Researcher: The target is the peptidoglycan-binding protein CsiV from Neptunomonas. Its site spans strands, helices and loops, mixing hydrophobic and charged side chains.

Target sequence: MKKLIILCTALLALSGYSQAATYYGIEVLIFSRDNASTRSEFWPTPDSPPASGISLSGSGGYKERGPGSFFLNSTDQRIRNAAGMRVIYHKAWSQPVVQGRNSQPVAIRAGYMMDDGYHELEGAITVDRGRYLHFKPNLQLRRNIALGDGSTRMITALLDEPRRMKSREAHYIDHPLFGILVYATPLN

Starting minibinder: MTYDEKIKKILKKAKKAKTEEELAKLFKEYLEFKFDNPDAKPASAEALEYQNAFAELVFGISNNPEQ

Modeller: Every structure and binding effect here is computed, not measured. Binder F59 nestles among target F31, T75, I79, M85, Y172 and L181. Binder Y30 and K34 engage target D174, while binder E20 pairs with target R78.

Researcher: What about V to I at position 58 and I to H at position 61?

Modeller: That scores far below the start, with no reliable pose. Binder I61 rests against target T75, A170 and L181, a largely nonpolar patch that may suit histidine poorly.

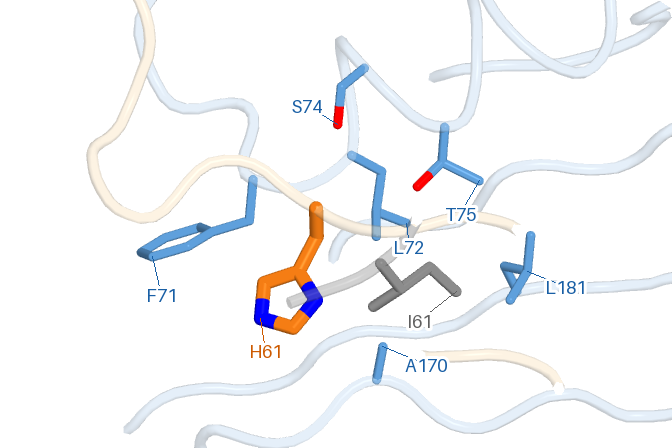
I to H at position 61, old side chain gray and new orange, with target T75, A170 and L181 in blue. Each close-up shows one of several predicted models, with close polar atoms joined by dashes; only those that persist from model to model count as bonds in the text.

Researcher: And N to S at position 52 with E to R at position 56?

Modeller: This outperforms the start in silico and becomes the current lead. Serine keeps the hydrogen bond to target Y172's backbone but loses that to A170's. Arginine, replacing an unengaged glutamate, takes over that bond and forms a salt bridge with target E169, plausibly explaining the gain.

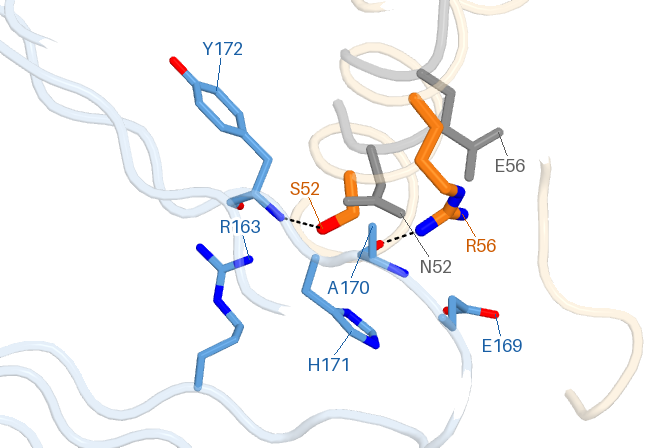
N to S at position 52 and E to R at position 56, near target E169, A170 and Y172.

Researcher: Next is V to W at position 58, F to Y at position 59 and Q to Y at position 67.

Modeller: The combination is predicted to be very harmful. The contacts don't explain why: positions 58 and 59 keep theirs and 67 stays free, though binder S52 stops leaning on target H171.

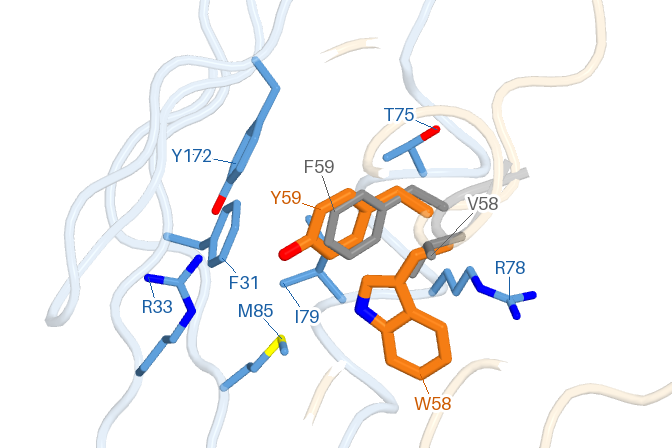
F to Y at position 59 and V to W at position 58, near target F31 and R78.

Researcher: How about S to Q at position 52, R to E at position 56 and N to F at position 63?

Modeller: It scores far below the current lead. Glutamine still bonds to target Y172's backbone, but position 56 loses target E169 and A170. Reversing the charge beside an acidic residue is a likely cause.

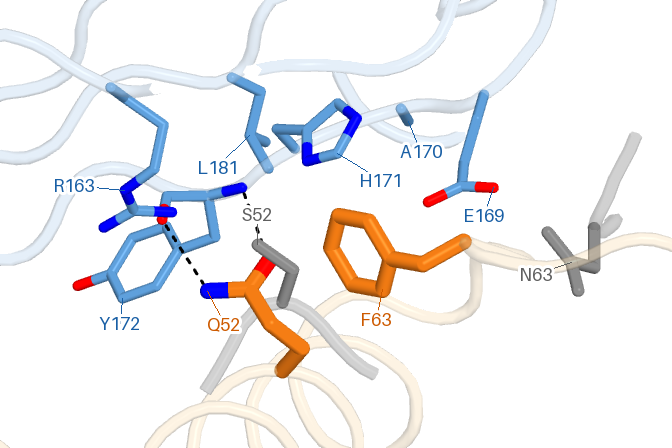
S to Q at position 52 and N to F at position 63, near target E169 and Y172.

Researcher: K to R at position 34, L to F at position 48 and F to Y at position 59?

Modeller: This trial underperforms badly in silico. The first two retain their target partners, D174 and R163. Tyrosine loses target T75 and L181, perhaps because its hydroxyl fits the hydrophobic pocket poorly, though it keeps both in the earlier trial.

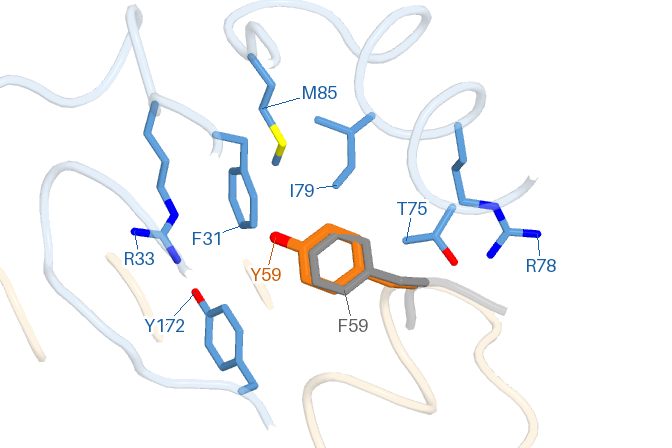
F to Y at position 59, near target F31, I79 and M85.

Researcher: What of Q to Y at position 51, V to Y at position 58 and N to Y at position 64?

Modeller: They are predicted to be severely damaging, leaving no dependable pose. Binder Q51 hydrogen-bonds to target R163 and the backbone of D174, an arrangement a bulky ring may disrupt.

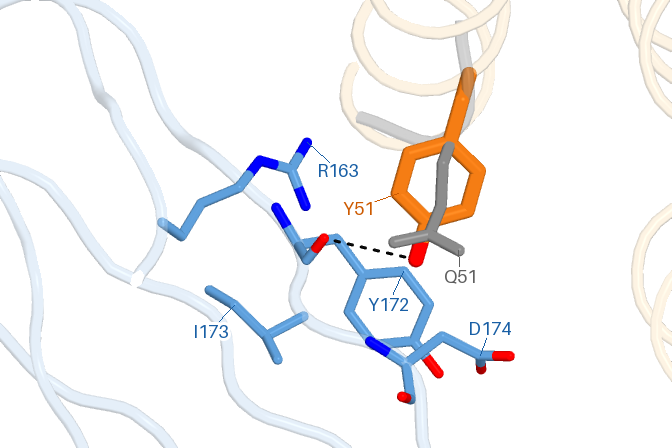
Q to Y at position 51, near target R163, Y172 and D174.

Researcher: And F to L at position 35 with N to D at position 64?

Modeller: The pair is predicted to be harmless but no better, so it isn't kept. Leucine preserves the contact with target S37 and adds a backbone hydrogen bond to target R39. Position 64 remains unengaged.

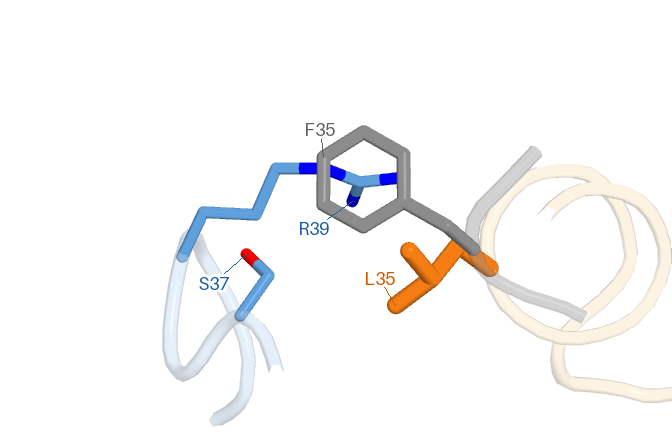
F to L at position 35, near target S37 and R39.

Researcher: E to L at position 20 and E to M at position 66?

Modeller: That scores far below the current lead, and its placement is uncertain. The glutamates form salt bridges with target R78 and R168, respectively, which neutral replacements cannot make.

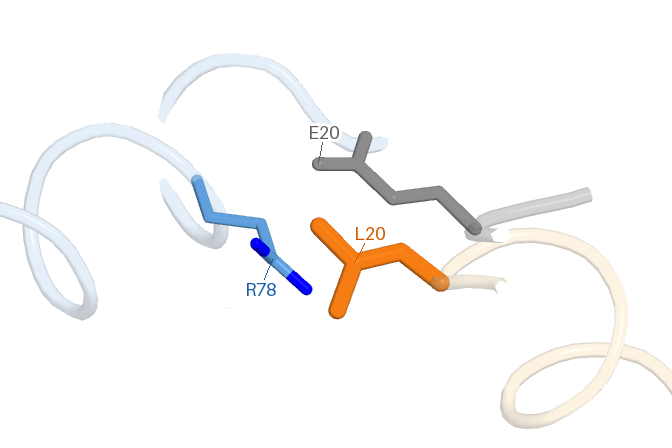
E to L at position 20, overlaid on the earlier pose, near target R78.

Researcher: Now E to D at position 20, Y to N at position 30 and F to E at position 59.

Modeller: These are predicted to be highly damaging, and no trustworthy complex emerges. Putting a charge into the hydrophobic pocket around binder F59 is probably costly, though the partners of target R78 and D174 also shorten.

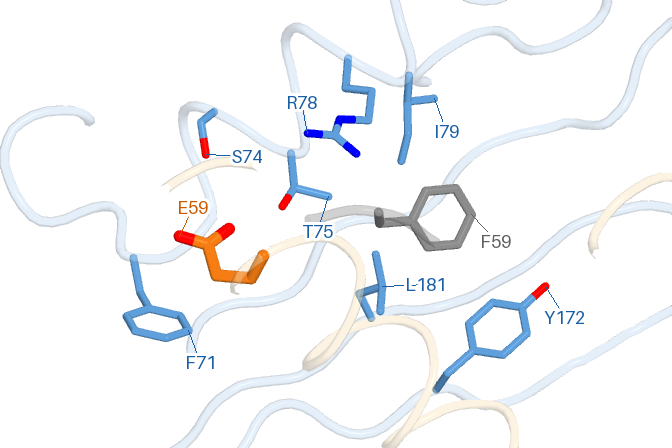
F to E at position 59, overlaid on the earlier pose, near target I79 and L181.

Researcher: How do L to Y at position 57 and E to W at position 66 fare?

Modeller: They underperform heavily in silico. Position 57 loses a glancing contact with target R78, and position 66 its salt bridge with target R168. Neither ring finds a steady partner.

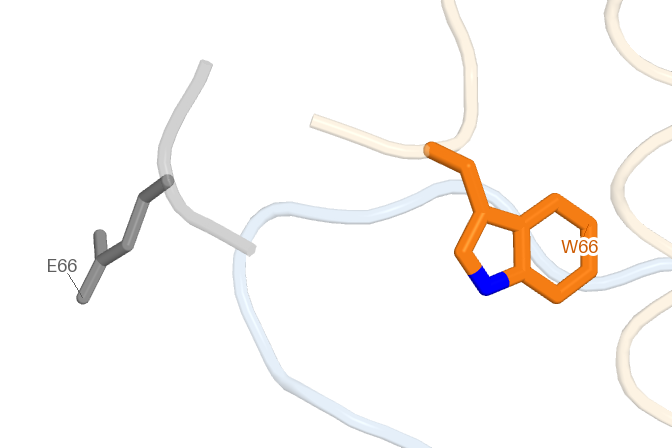
E to W at position 66, with the old binder overlaid on the new pose and no target residue close enough to draw.

Researcher: L to F at position 48, F to S at position 59 and S to H at position 62?

Modeller: This set scores far below the current lead, without a settled pose. Serine is probably too small and polar to replace the ring between target F31, I79 and L181.

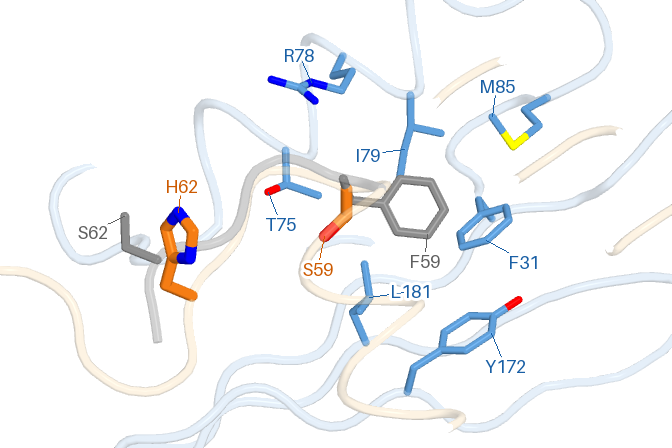
F to S at position 59 and S to H at position 62, overlaid on the earlier pose, near target F31 and L181.

Researcher: What about Y to N at position 30, N to Q at position 64 and E to Y at position 66?

Modeller: They are predicted to be harmful. Binder N30 still hydrogen-bonds to target D174 but lacks the ring's packing, and binder K34 loses its salt bridge there. Binder Y66 touches target R168 without pairing charges. Either lost bridge may matter.

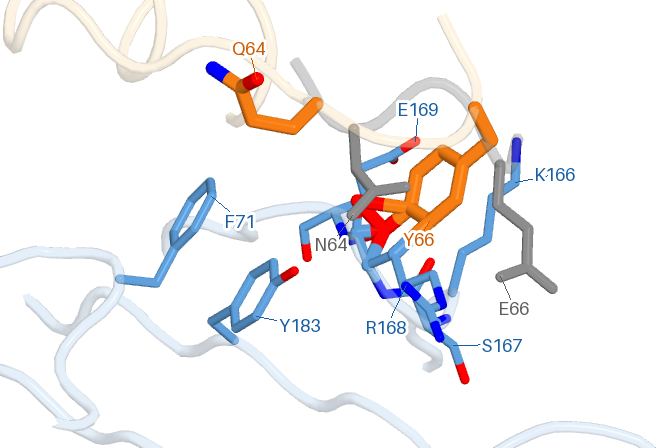
E to Y at position 66 and N to Q at position 64, near target F71 and R168.

Researcher: F to W at position 59 and N to W at position 64?

Modeller: The pair scores below the current lead. Binder W59 trades target F31, M85 and L181 for R78 and A82, suggesting a shift toward the helix. Binder W64 only grazes the target.

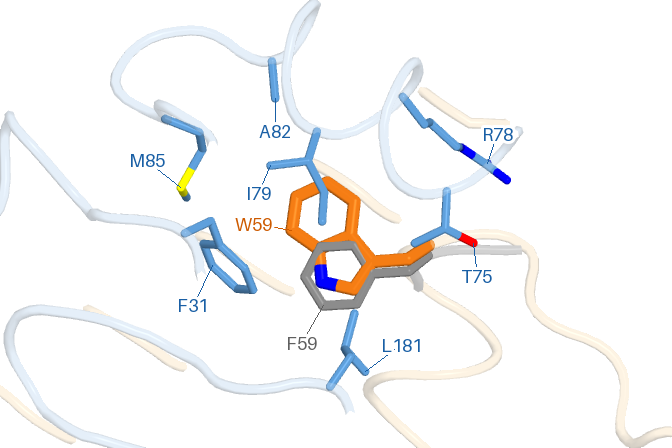
F to W at position 59, near target R78, I79 and A82.

Researcher: And Q to Y at position 51 with S to F at position 52?

Modeller: That is predicted to be very harmful, with no credible pose. Both original residues hydrogen-bond to the target strand carrying Y172 and D174, and two rings may crowd it.

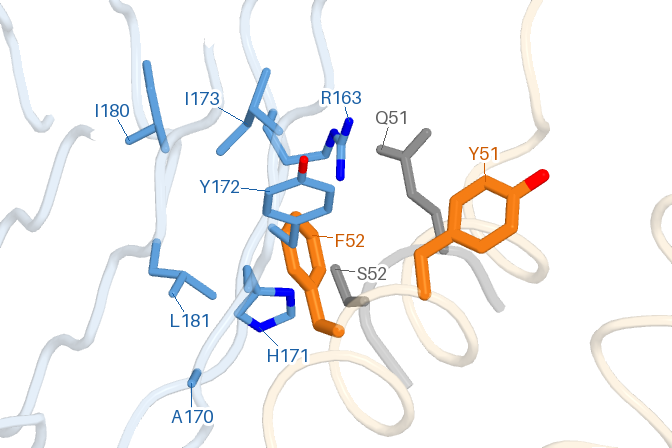
Q to Y at position 51 and S to F at position 52, overlaid on the earlier pose, near target H171 and Y172.

Researcher: Next, K to H at position 34, F to H at position 35 and G to V at position 60.

Modeller: This underperforms sharply in silico, and the docking is unresolved. Mostly neutral histidine probably cannot replace lysine's salt bridge to target D174, and valine adds bulk where glycine skims target T75 and R78.

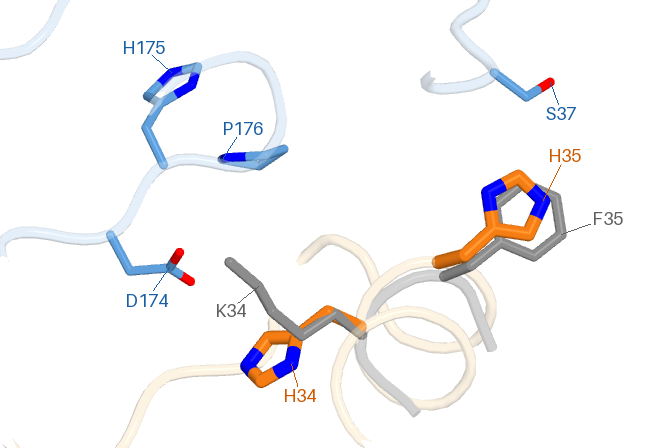
K to H at position 34 and F to H at position 35, overlaid on the earlier pose, near target S37 and D174.

Researcher: F to W at position 59, N to Q at position 64 and E to L at position 66?

Modeller: These are predicted to be tolerated, scoring about level, so the current lead stays. Tryptophan keeps target F31 this time, which may help. The salt bridge to target R168 disappears, so it seems dispensable.

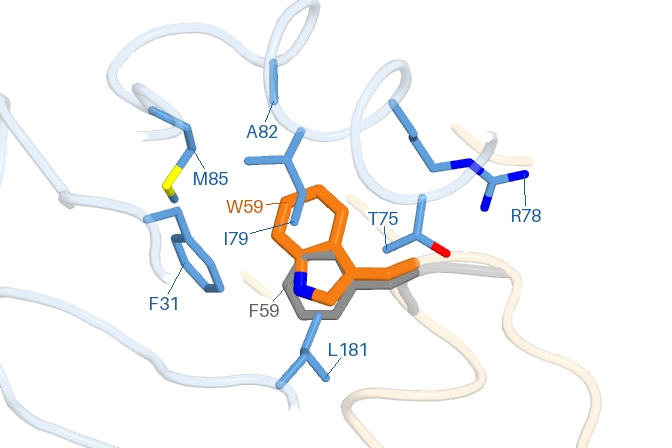
F to W at position 59, near target F31, I79 and A82.

Researcher: What of Q to Y at position 51 and N to E at position 64?

Modeller: They score far below the current lead, with no convincing pose. Since binder N64 has no steady contact, suspicion falls on losing glutamine's hydrogen bonds to target R163 and D174.

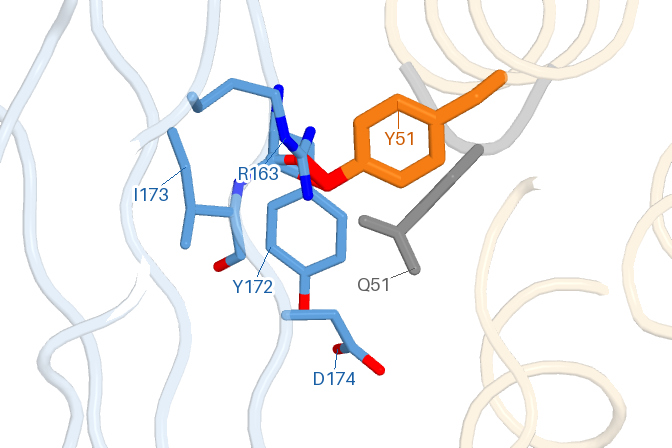
Q to Y at position 51, near target R163 and D174.

Researcher: And F to L at position 35, L to V at position 48 and S to N at position 52?

Modeller: This trial is predicted to be advantageous and becomes the current lead. Position 35 moves from target S37 to A36 and P176, valine keeps target R163, and asparagine adds a hydrogen bond to target H171. Binder P38 also reaches target F42. No single substitution can take the credit.

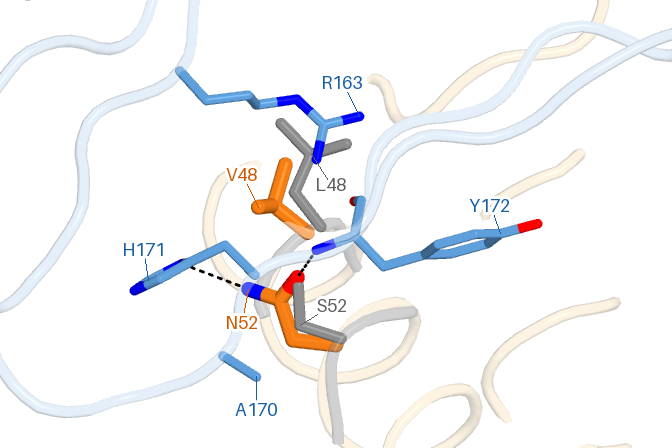
S to N at position 52 and L to V at position 48, near target R163 and H171.

Researcher: Which design is best overall?

Modeller: That one, scoring far above the start. It carries L35, V48 and R56, with the original N52 restored: MTYDEKIKKILKKAKKAKTEEELAKLFKEYLEFKLDNPDAKPASAEAVEYQNAFARLVFGISNNPEQ

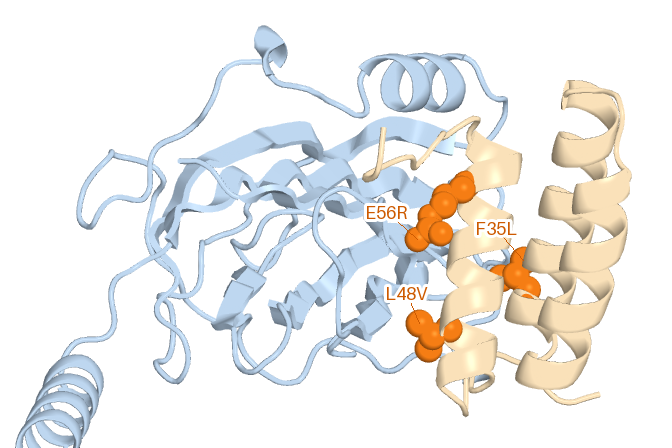
The final complex, target pale blue and binder pale orange, with side chains changed from the start as orange spheres.

Researcher: What does this target want from a binder?

Modeller: The predictions favor phenylalanine at 59 and isoleucine at 61 against the hydrophobic patch, with tryptophan at 59 sometimes tolerated. Binder Y30, Q51 and N52 supply hydrogen bonds along the target strand from H171 to D174. Binder E20, K34 and R56 complement the charges of target R78, D174 and E169, respectively, and modest aliphatic side chains suit 35 and 48.

Because substitutions come in groups, individual blame is an inference. Still, the predictions argue against tyrosine at 51, against tyrosine, serine or glutamate at 59, and against removing those three complementary charges.